# Designing a helical minibinder against an FMN-dependent NADPH-azoreductase

This site on the FMN-dependent NADPH-azoreductase from Pseudomonadota mixes small nonpolar side chains with hydroxyls, exposed backbone and charges, spread over helices and loops. A binder has to cover the greasy parts without burying polar groups that then lack a partner. All structures and binding effects here are computed, and none has been measured.

Target sequence: MKILALSGSLRECSYNTAALKALGELSPDDVIVEIGEIKALPLFNPDLDEAQIPALQRLKAQLTQASGLIIASPEYAHGISGPMKNALDWLVSGVEFPYKPIMLINTSPRASHGLAALREVLTTMSGVIIDSAFVSIPLLSSELDKEGILENPELSGMLKAGLEAFFCQIKRSGESAL

Starting binder: GNMTEEEREAKKEEVRERLHKAIAKLVKAFAALKAQERRVAASGSEEDKRLAAKLKRKYRRKQKRLNEIFFEWAGI

This is the structural model for those sequences.
């Protein structure tokens, strides 16, 4: 099973990216969590020819192959981060995103405006947010990286529980389709 | 005039419902196109190719319509 993970932060030391890397390590051996790249996407412009945008074609291919999508995005100016919103805008007119199961990670539990805006956009684009898989972990000011998260039983336990709920829902949906 | 917050939220929900319907039509059009492309790969017939071209144009029209509705929603 392939899972695509997207960080809404381009920063090297992002808590969102650290959480996604920890999730990859916590995943079962038969699950591949691939962190997708949104940095190279041009600013959204519907006049551009999508076939001439290699970064978009790679993202769409990853999303097509993925059984689910994990998103960890920071709140910038009380909204969705620019890089994340830009990526979503590029995906709006395609067939890769609709009905995709989505797990959300919030690394700053007190920052709620960006999360609410993100939920609205995702549901408007027909993404399927798996509420039982939602994880909110207090990483702000912690200075924790991937290894620090993995070594923390409470944080790693919360992430693992969210992953288990997510994979359970994906497998249930796949069995119904069969 | 100026919309109240309640009126704005009602309009957003109306446009979101239209967007969800447009997405469903796009996904359906894509599935039909891909099924026909598989038939073209098997038969190579000119009749099958003409139908695939027609379905591709329908898919492109659904994409254009979806974008128009999304921009309407985003402008609210």
């Amino acid at each position: 099973m392939k899972i695509l993970a997207l960080s809404g932060s381009l920063r090297e030391c992002s808590y969102n990216t650290a959480a996604l890397k920890a999730l990859g390590e916590l995943s079962p051996d038969d699950v591949i969590v691939e962190i997708g790249e949104i940095k190279a996407l041009p600013l959204f412009n519907p006049d551009l020819d999508e076939a001439q945008i290699p970064a978009l074609q790679r993202l769409k291919a990853q999303l097509t192959q993925a059984s689910g999508l994990i998103i960890a995005s920071p709140e910038y100016a009380h909204g969705i981060s620019g890089p994340m919103k830009n990526a979503l805008d590029w995906l709006v007119s395609g067939v890769e995103f609709p009905y995709k199961p989505i797990m959300l990670i919030n690394t700053s539990p007190r920052a709620s405006h960006g999360l609410a805006a993100l939920r609205e956009v995702l549901t408007t684009m027909s993404g399927v947010i798996i509420d039982s898989a939602f994880v909110s972990i207090p990483l702000l000011s912690s200075e924790l990286d991937k290894e620090g998260i993995l070594e923390n039983p409470e944080l790693s336990g919360m992430l693992k529980a969210g992953l288990e709920a997510f994979f359970c829902q994906i497998k249930r949906s796949g069995e119904s389709a069969l | 005039g100026n919309m109240t917050e309640e009126e704005r939220e009602a309009k957003k929900e109306e446009v979101r419902e239209r967007l969800h319907k447009a997405i469903a039509k796009l996904v359906k059009a894509f599935a039909a196109l891909k099924a026909q492309e598989r038939r073209v790969a098997a038969s190579g017939s000119e009749e099958d190719k003409r139908l695939a071209a027609k379905l591709k144009r329908k898919y492109r029209r659904k994409q254009k319509r979806l974008n128009e509705i999304f921009f309407e929603w985003a402008g609210i």

The 76-residue binder engages the target with two helices. The first carries Arg16, Leu19, His20, Ile23, Leu26, Val27 and Phe30, and the second Tyr59, Gln63, Leu66, Phe70, Phe71 and Trp73. Each mutant is made from and compared with the reference, meaning the best design so far. Swaps are always in the binder.

## 1. Ile23Phe/Val27Leu/Leu66Phe

Following these swaps, predicted binding is greatly reduced. In the reference, Ile23 and Val27 meet target Pro98, and Leu66 rests on target Val92 and Ser93. All three grow, so crowding is plausible, but the mutant has no reliable modelled placement to inspect.

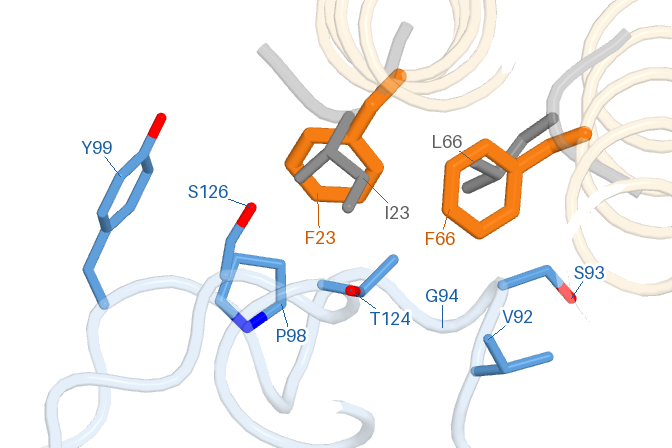
Ile23Phe and Leu66Phe near target Val92, Ser93 and Pro98, with old side chains gray, new ones orange and target residues blue. In every panel, a dashed line is a polar contact in that particular model; the text counts only contacts that most of the models share.

## 2. Leu19Glu/Leu66Tyr/Phe70Val

Model output for this trio shows severely impaired binding. No dependable complex emerges. Likely costs include a charge where Leu19 covers target Thr124, and altered shapes where Leu66 and Phe70 meet target Val92.

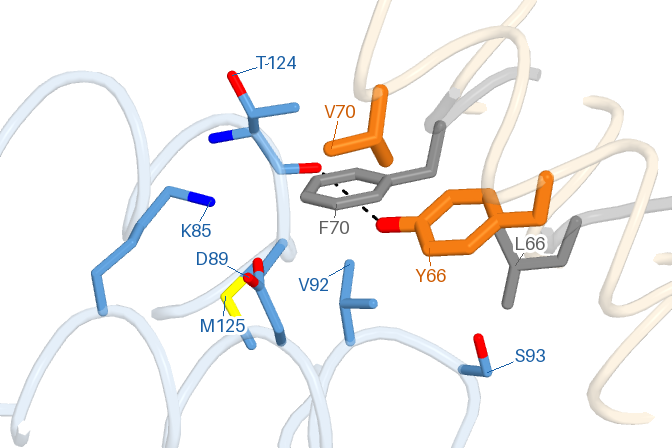
Phe70Val and Leu66Tyr near target Val92, Ser93 and Met125.

## 3. Phe30Gln

According to the prediction, the Phe30Gln mutant binds about as well as the reference, which stays. Glutamine still lies against target Val95, so this contact apparently needs no aromatic ring.

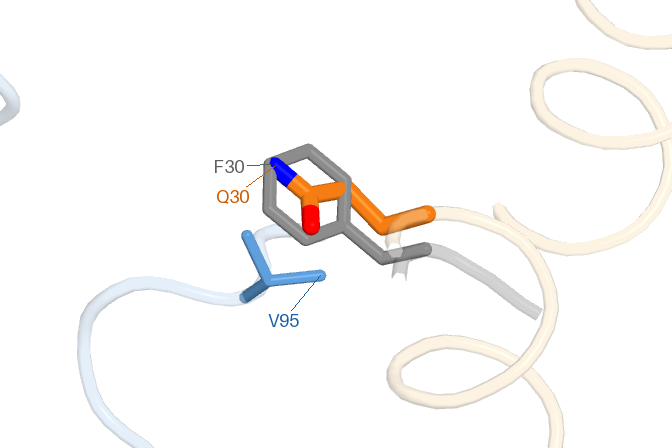
Phe30Gln beside target Val95.

## 4. Arg16Glu/Phe30Leu/Phe70Leu

Let's talk about Arg16Glu/Phe30Leu/Phe70Leu. It badly hurts predicted binding, and the binder's position becomes uncertain. An acid replaces the arginine that pairs with target Glu120, inviting repulsion, while the rings against target Val95 and Val92 disappear. These effects cannot be separated.

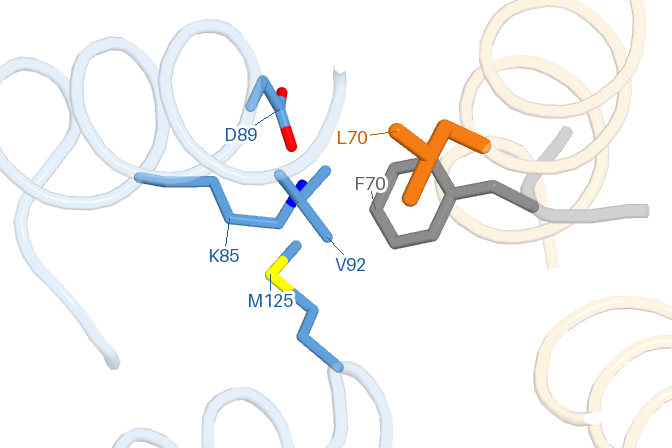
Phe70Leu near target Lys85, Asp89, Val92 and Met125.

## 5. Arg16Lys/Leu26Phe/Phe30Leu

The thing to know about this combination is that it greatly weakens the predicted interaction. Lys16 keeps the salt bridge to target Glu120 but hydrogen-bonds to Thr123 instead of Thr124. Phe26 adds target Ser93 to its Gly94 and Val95 contacts, and Leu30 still meets Val95. However, binder His20 loses its bond to the Thr124 backbone and binder Tyr59 leaves Val95, suggesting a disturbed fit.

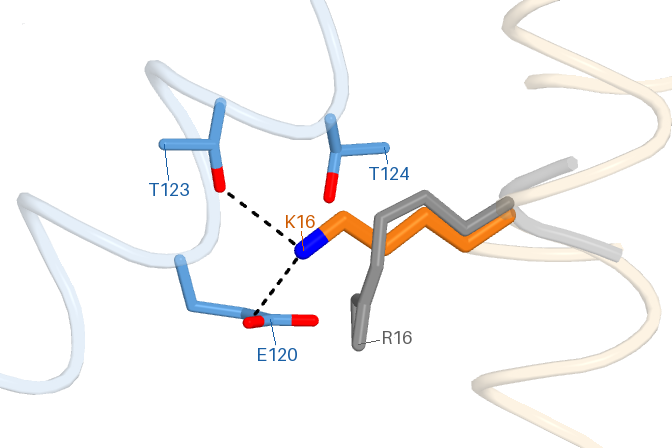
Arg16Lys near target Glu120, Thr123 and Thr124.

## 6. Phe30Leu

Binding is evaluated for Phe30Leu alone, which hurts it in the model. Leucine still reaches target Val95, but binder Val27 loses target Pro98. Since glutamine is tolerated, leucine's shape is a likelier problem than the missing ring. Mutant 5 falls further, so its other swaps probably contribute there.

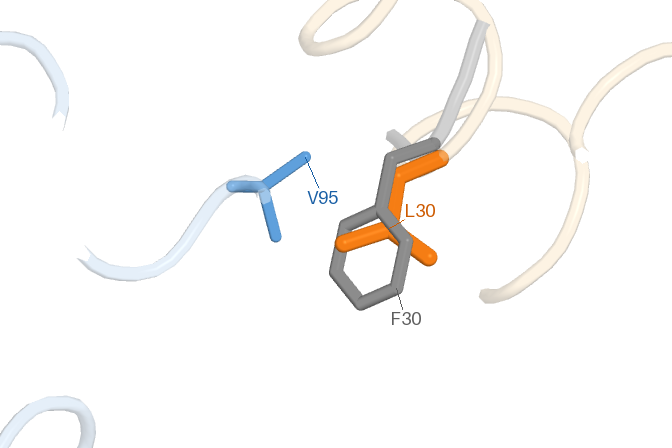
Phe30Leu beside target Val95.

## 7. Phe71Leu

Following Phe71Leu, predicted binding is essentially unaltered. Leucine gives up the ring's contacts with target Phe44 and Pro46, so that patch seems to contribute little. The reference keeps Phe71.

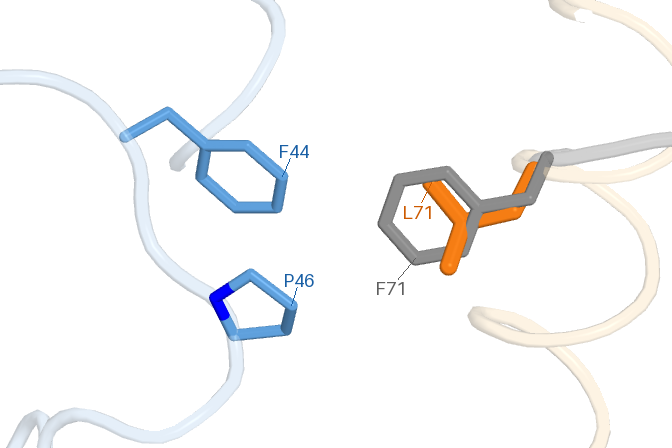
Phe71Leu near target Phe44 and Pro46.

## 8. Ile23Leu

Model output for Ile23Leu shows improved binding, making this mutant the reference. Leucine keeps target Pro98 but lets go of Met125 and Ser126. Binder Arg60 and Gln63 gain polar links to target Asp49 and Glu50, while Arg16 loses its links to Glu120 and Thr124, and His20 its bond to Thr123. Moving the side-chain branch away from the backbone may let the binder settle differently.

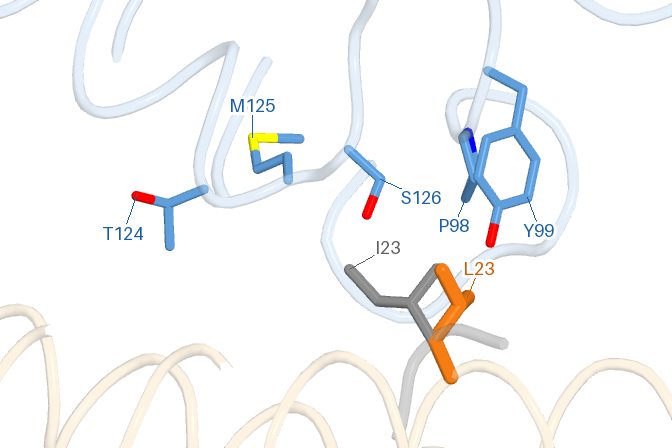
Ile23Leu near target Pro98, Met125 and Ser126.

## 9. Phe30Tyr

According to the prediction, the Phe30Tyr mutant binds much like the reference, which is retained. The ring still covers target Val95, and the added hydroxyl finds no target partner.

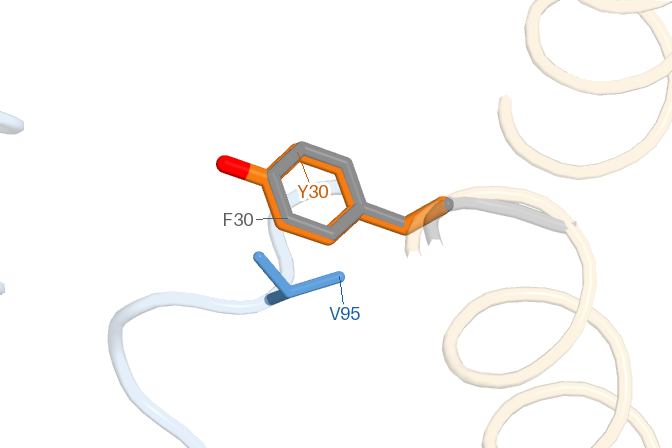
Phe30Tyr beside target Val95.

## 10. Leu66Arg

Let's talk about Leu66Arg. It hurts predicted binding. Arginine trades leucine's contact with target Ser93 for hydrogen bonds to the backbone of Val92 and Met125. Binder Arg16 regains target Glu120, but Leu26 loses Gly94 and Arg60 loses Asp49. The new bonds may not repay the cost of stripping water from a charge.

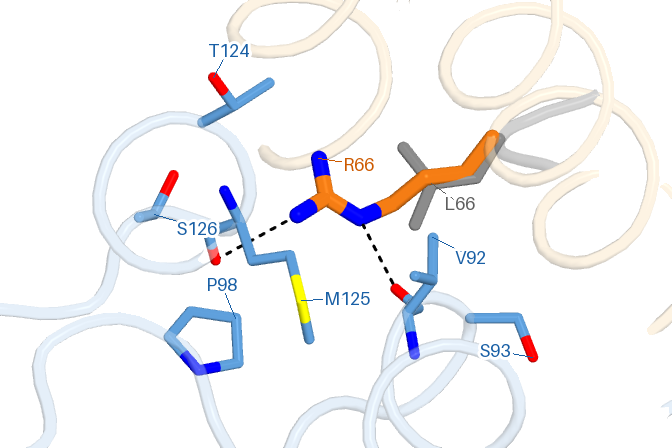
Leu66Arg near target Val92, Ser93 and Met125.

## 11. Arg39Lys/Leu66Ile/Phe70Tyr

The thing to know about this set is that it strengthens the predicted interaction, so it becomes the reference. Tyr70 keeps target Val92, leaves Thr124 and Met125, and hydrogen-bonds to Lys85 and Asp89. Ile66 holds target Ser93 as leucine does, and neither residue at 39 has a lasting target contact. Binder Arg16 and His20 recover their original polar links, while the links to target Asp49 and Glu50 go. No single swap can be credited.

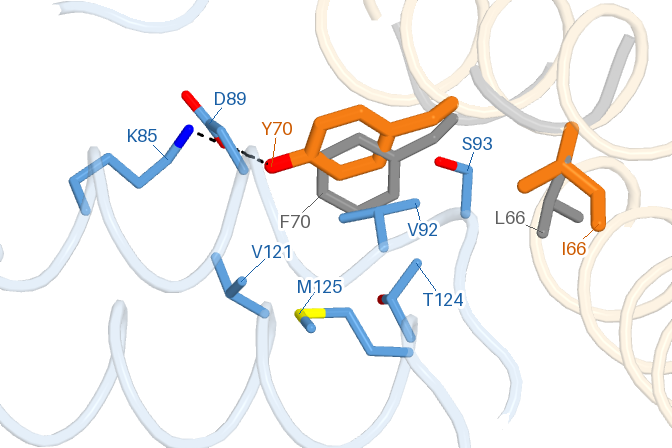
Phe70Tyr and Leu66Ile near target Lys85, Asp89, Val92 and Ser93.

## 12. Phe30His/Ile69Leu/Ala74Glu

Binding is evaluated for these swaps, which neither help nor hurt appreciably in the model and are not kept. His30 maintains the contact with target Val95, and position 69 stays off the target. Unlike alanine, Glu74 forms a salt bridge with target Lys85, but nearby Asp89 may offset that attraction.

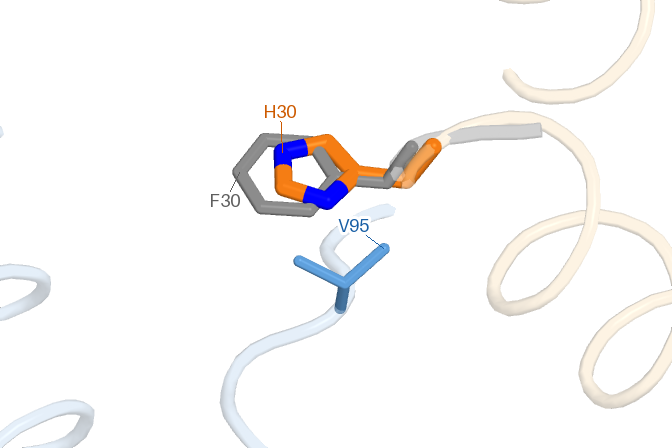
Phe30His beside target Val95.

## 13. Lys64Tyr

Following Lys64Tyr, predicted binding is about the same, and the reference stands. Lysine has no persistent target contact, and tyrosine only grazes target Pro46, probably too lightly to matter.

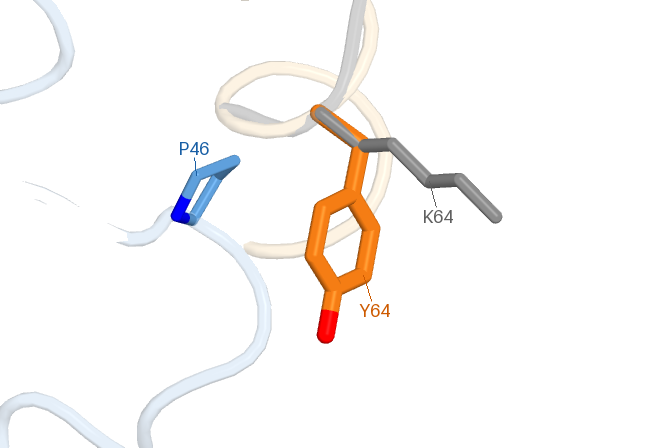
Lys64Tyr near target Pro46.

## 14. Phe30His/Lys64Tyr/Ala74Glu

Model output for this combination shows practically unaltered binding. His30 again meets target Val95, Tyr64 brushes Pro46, and Glu74 sits near both Lys85 and Asp89. Pooling swaps from mutants 12 and 13 brings no benefit, and none is adopted.

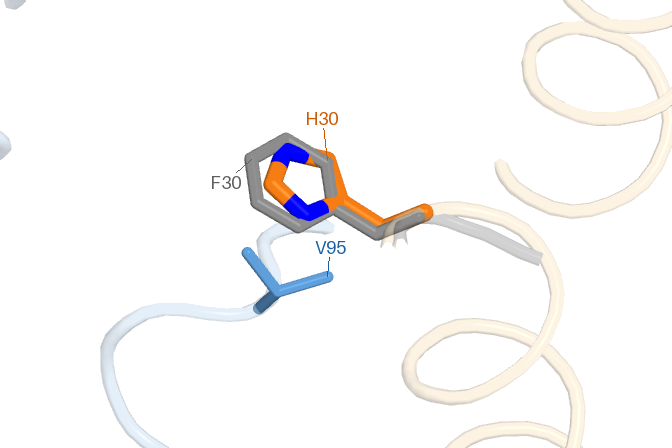
Phe30His next to target Val95.

## 15. Leu23Ile/Leu26Tyr/Phe30Met

According to the prediction, this mutant binds worse than the reference. Ile23 regains target Ser126, Tyr26 adds a bond to the Ser93 backbone, and Met30 keeps Val95. Binder Val27 recovers target Pro98, but Tyr59 loses Val95, as in mutant 5, which also has a ring at 26. That ring may displace Tyr59, and undoing Ile23Leu may also cost something.

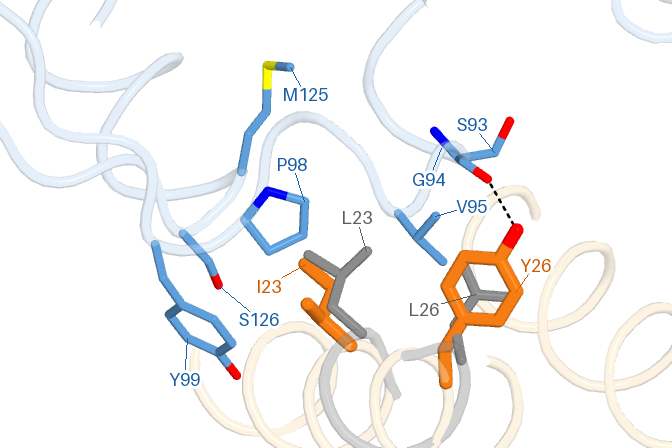
Leu23Ile and Leu26Tyr near target Ser93, Gly94, Val95 and Pro98.

## 16. Leu19His/Ile66His/Trp73Ser

Let's talk about Leu19His/Ile66His/Trp73Ser. It sharply hurts predicted binding, leaving no trustworthy docked structure. Polar rings replace aliphatic contacts with target Thr124 and Ser93, and serine is too small to span Glu120, Val121 and Thr124 as tryptophan does. Lost nonpolar surface is a plausible cause.

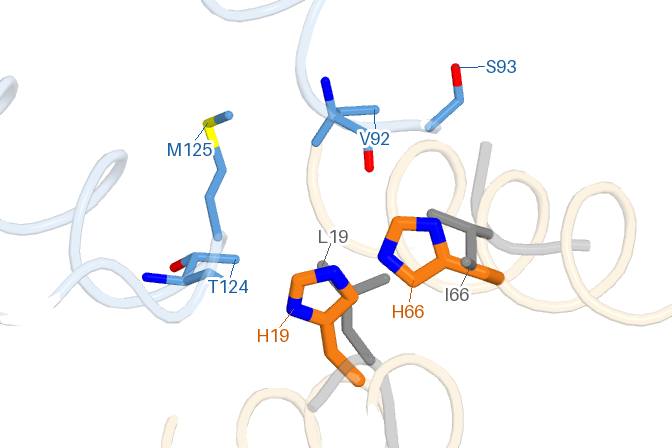
Leu19His and Ile66His near target Val92, Ser93 and Thr124.

## 17. Leu19Met/Tyr70Phe/Ala74Glu

The thing to know about these swaps is that together they strengthen the predicted interaction, giving a new reference. Met19 stays on target Thr124. Phe70 gives up the bonds to target Lys85 and Asp89 and lies against Val92, Val121 and Thr124, while Glu74 pairs with Lys85. Binder Arg16 loses target Glu120, and His20 its bond to the Thr124 backbone. Glu74 brings no gain in mutants 12 and 14, both with Tyr70, so it may work better beside phenylalanine, though no swap is isolated.

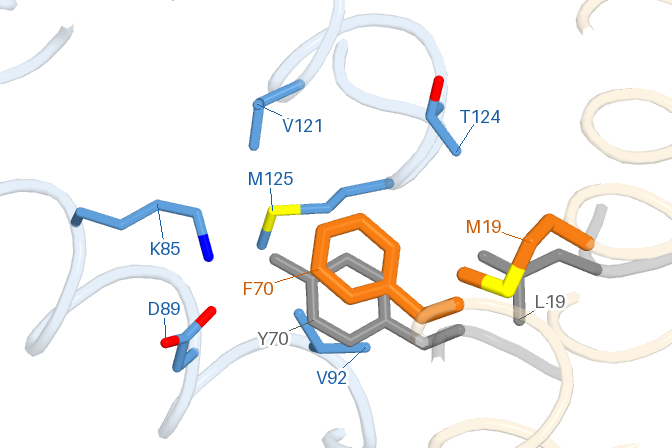
Tyr70Phe and Leu19Met near target Lys85, Asp89, Val92 and Thr124.

## The resulting design

Mutant 17 is the best overall, with a confidently modelled interface and far better predicted binding than the start. Its net changes are Leu19Met/Ile23Leu/Arg39Lys/Leu66Ile/Ala74Glu.

Final binder: GNMTEEEREAKKEEVRERMHKALAKLVKAFAALKAQERKVAASGSEEDKRLAAKLKRKYRRKQKRINEIFFEWEGI

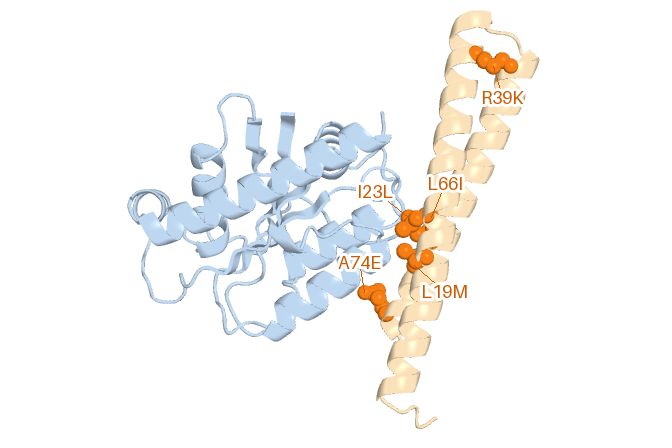
The final complex, with the target pale blue, the binder pale orange and side chains that differ from the start as orange spheres.

## What this target wants

The predictions favor a nonpolar core of moderate bulk. On the binder's first helix, that means Met or Leu at 19 against target Thr124, Leu23 and Val27 against Pro98, and Leu26 against Gly94 and Val95. On the second, it means Tyr59 against Val95, Ile or Leu at 66 against Val92 and Ser93, Phe or Tyr at 70 against Val92, and Trp73 across Glu120, Val121 and Thr124.

Polar contacts complete the interface. Binder Arg16, His20 and Gln63 hydrogen-bond to target Thr124, Thr123 and Ser93 respectively, while binder Lys12 and Glu74 pair with Glu120 and Lys85. Position 30 tolerates Phe, Tyr or Gln, and the swaps tried at 64 and 71 matter little.

The predictions argue against Leu30 and Arg66. Rings at 23, 26 or 66, acids at 16 or 19, and smaller residues at 70 or 73 are also suspect, although they appear only in combinations. Extra hydrogen bonds do not by themselves improve predicted binding.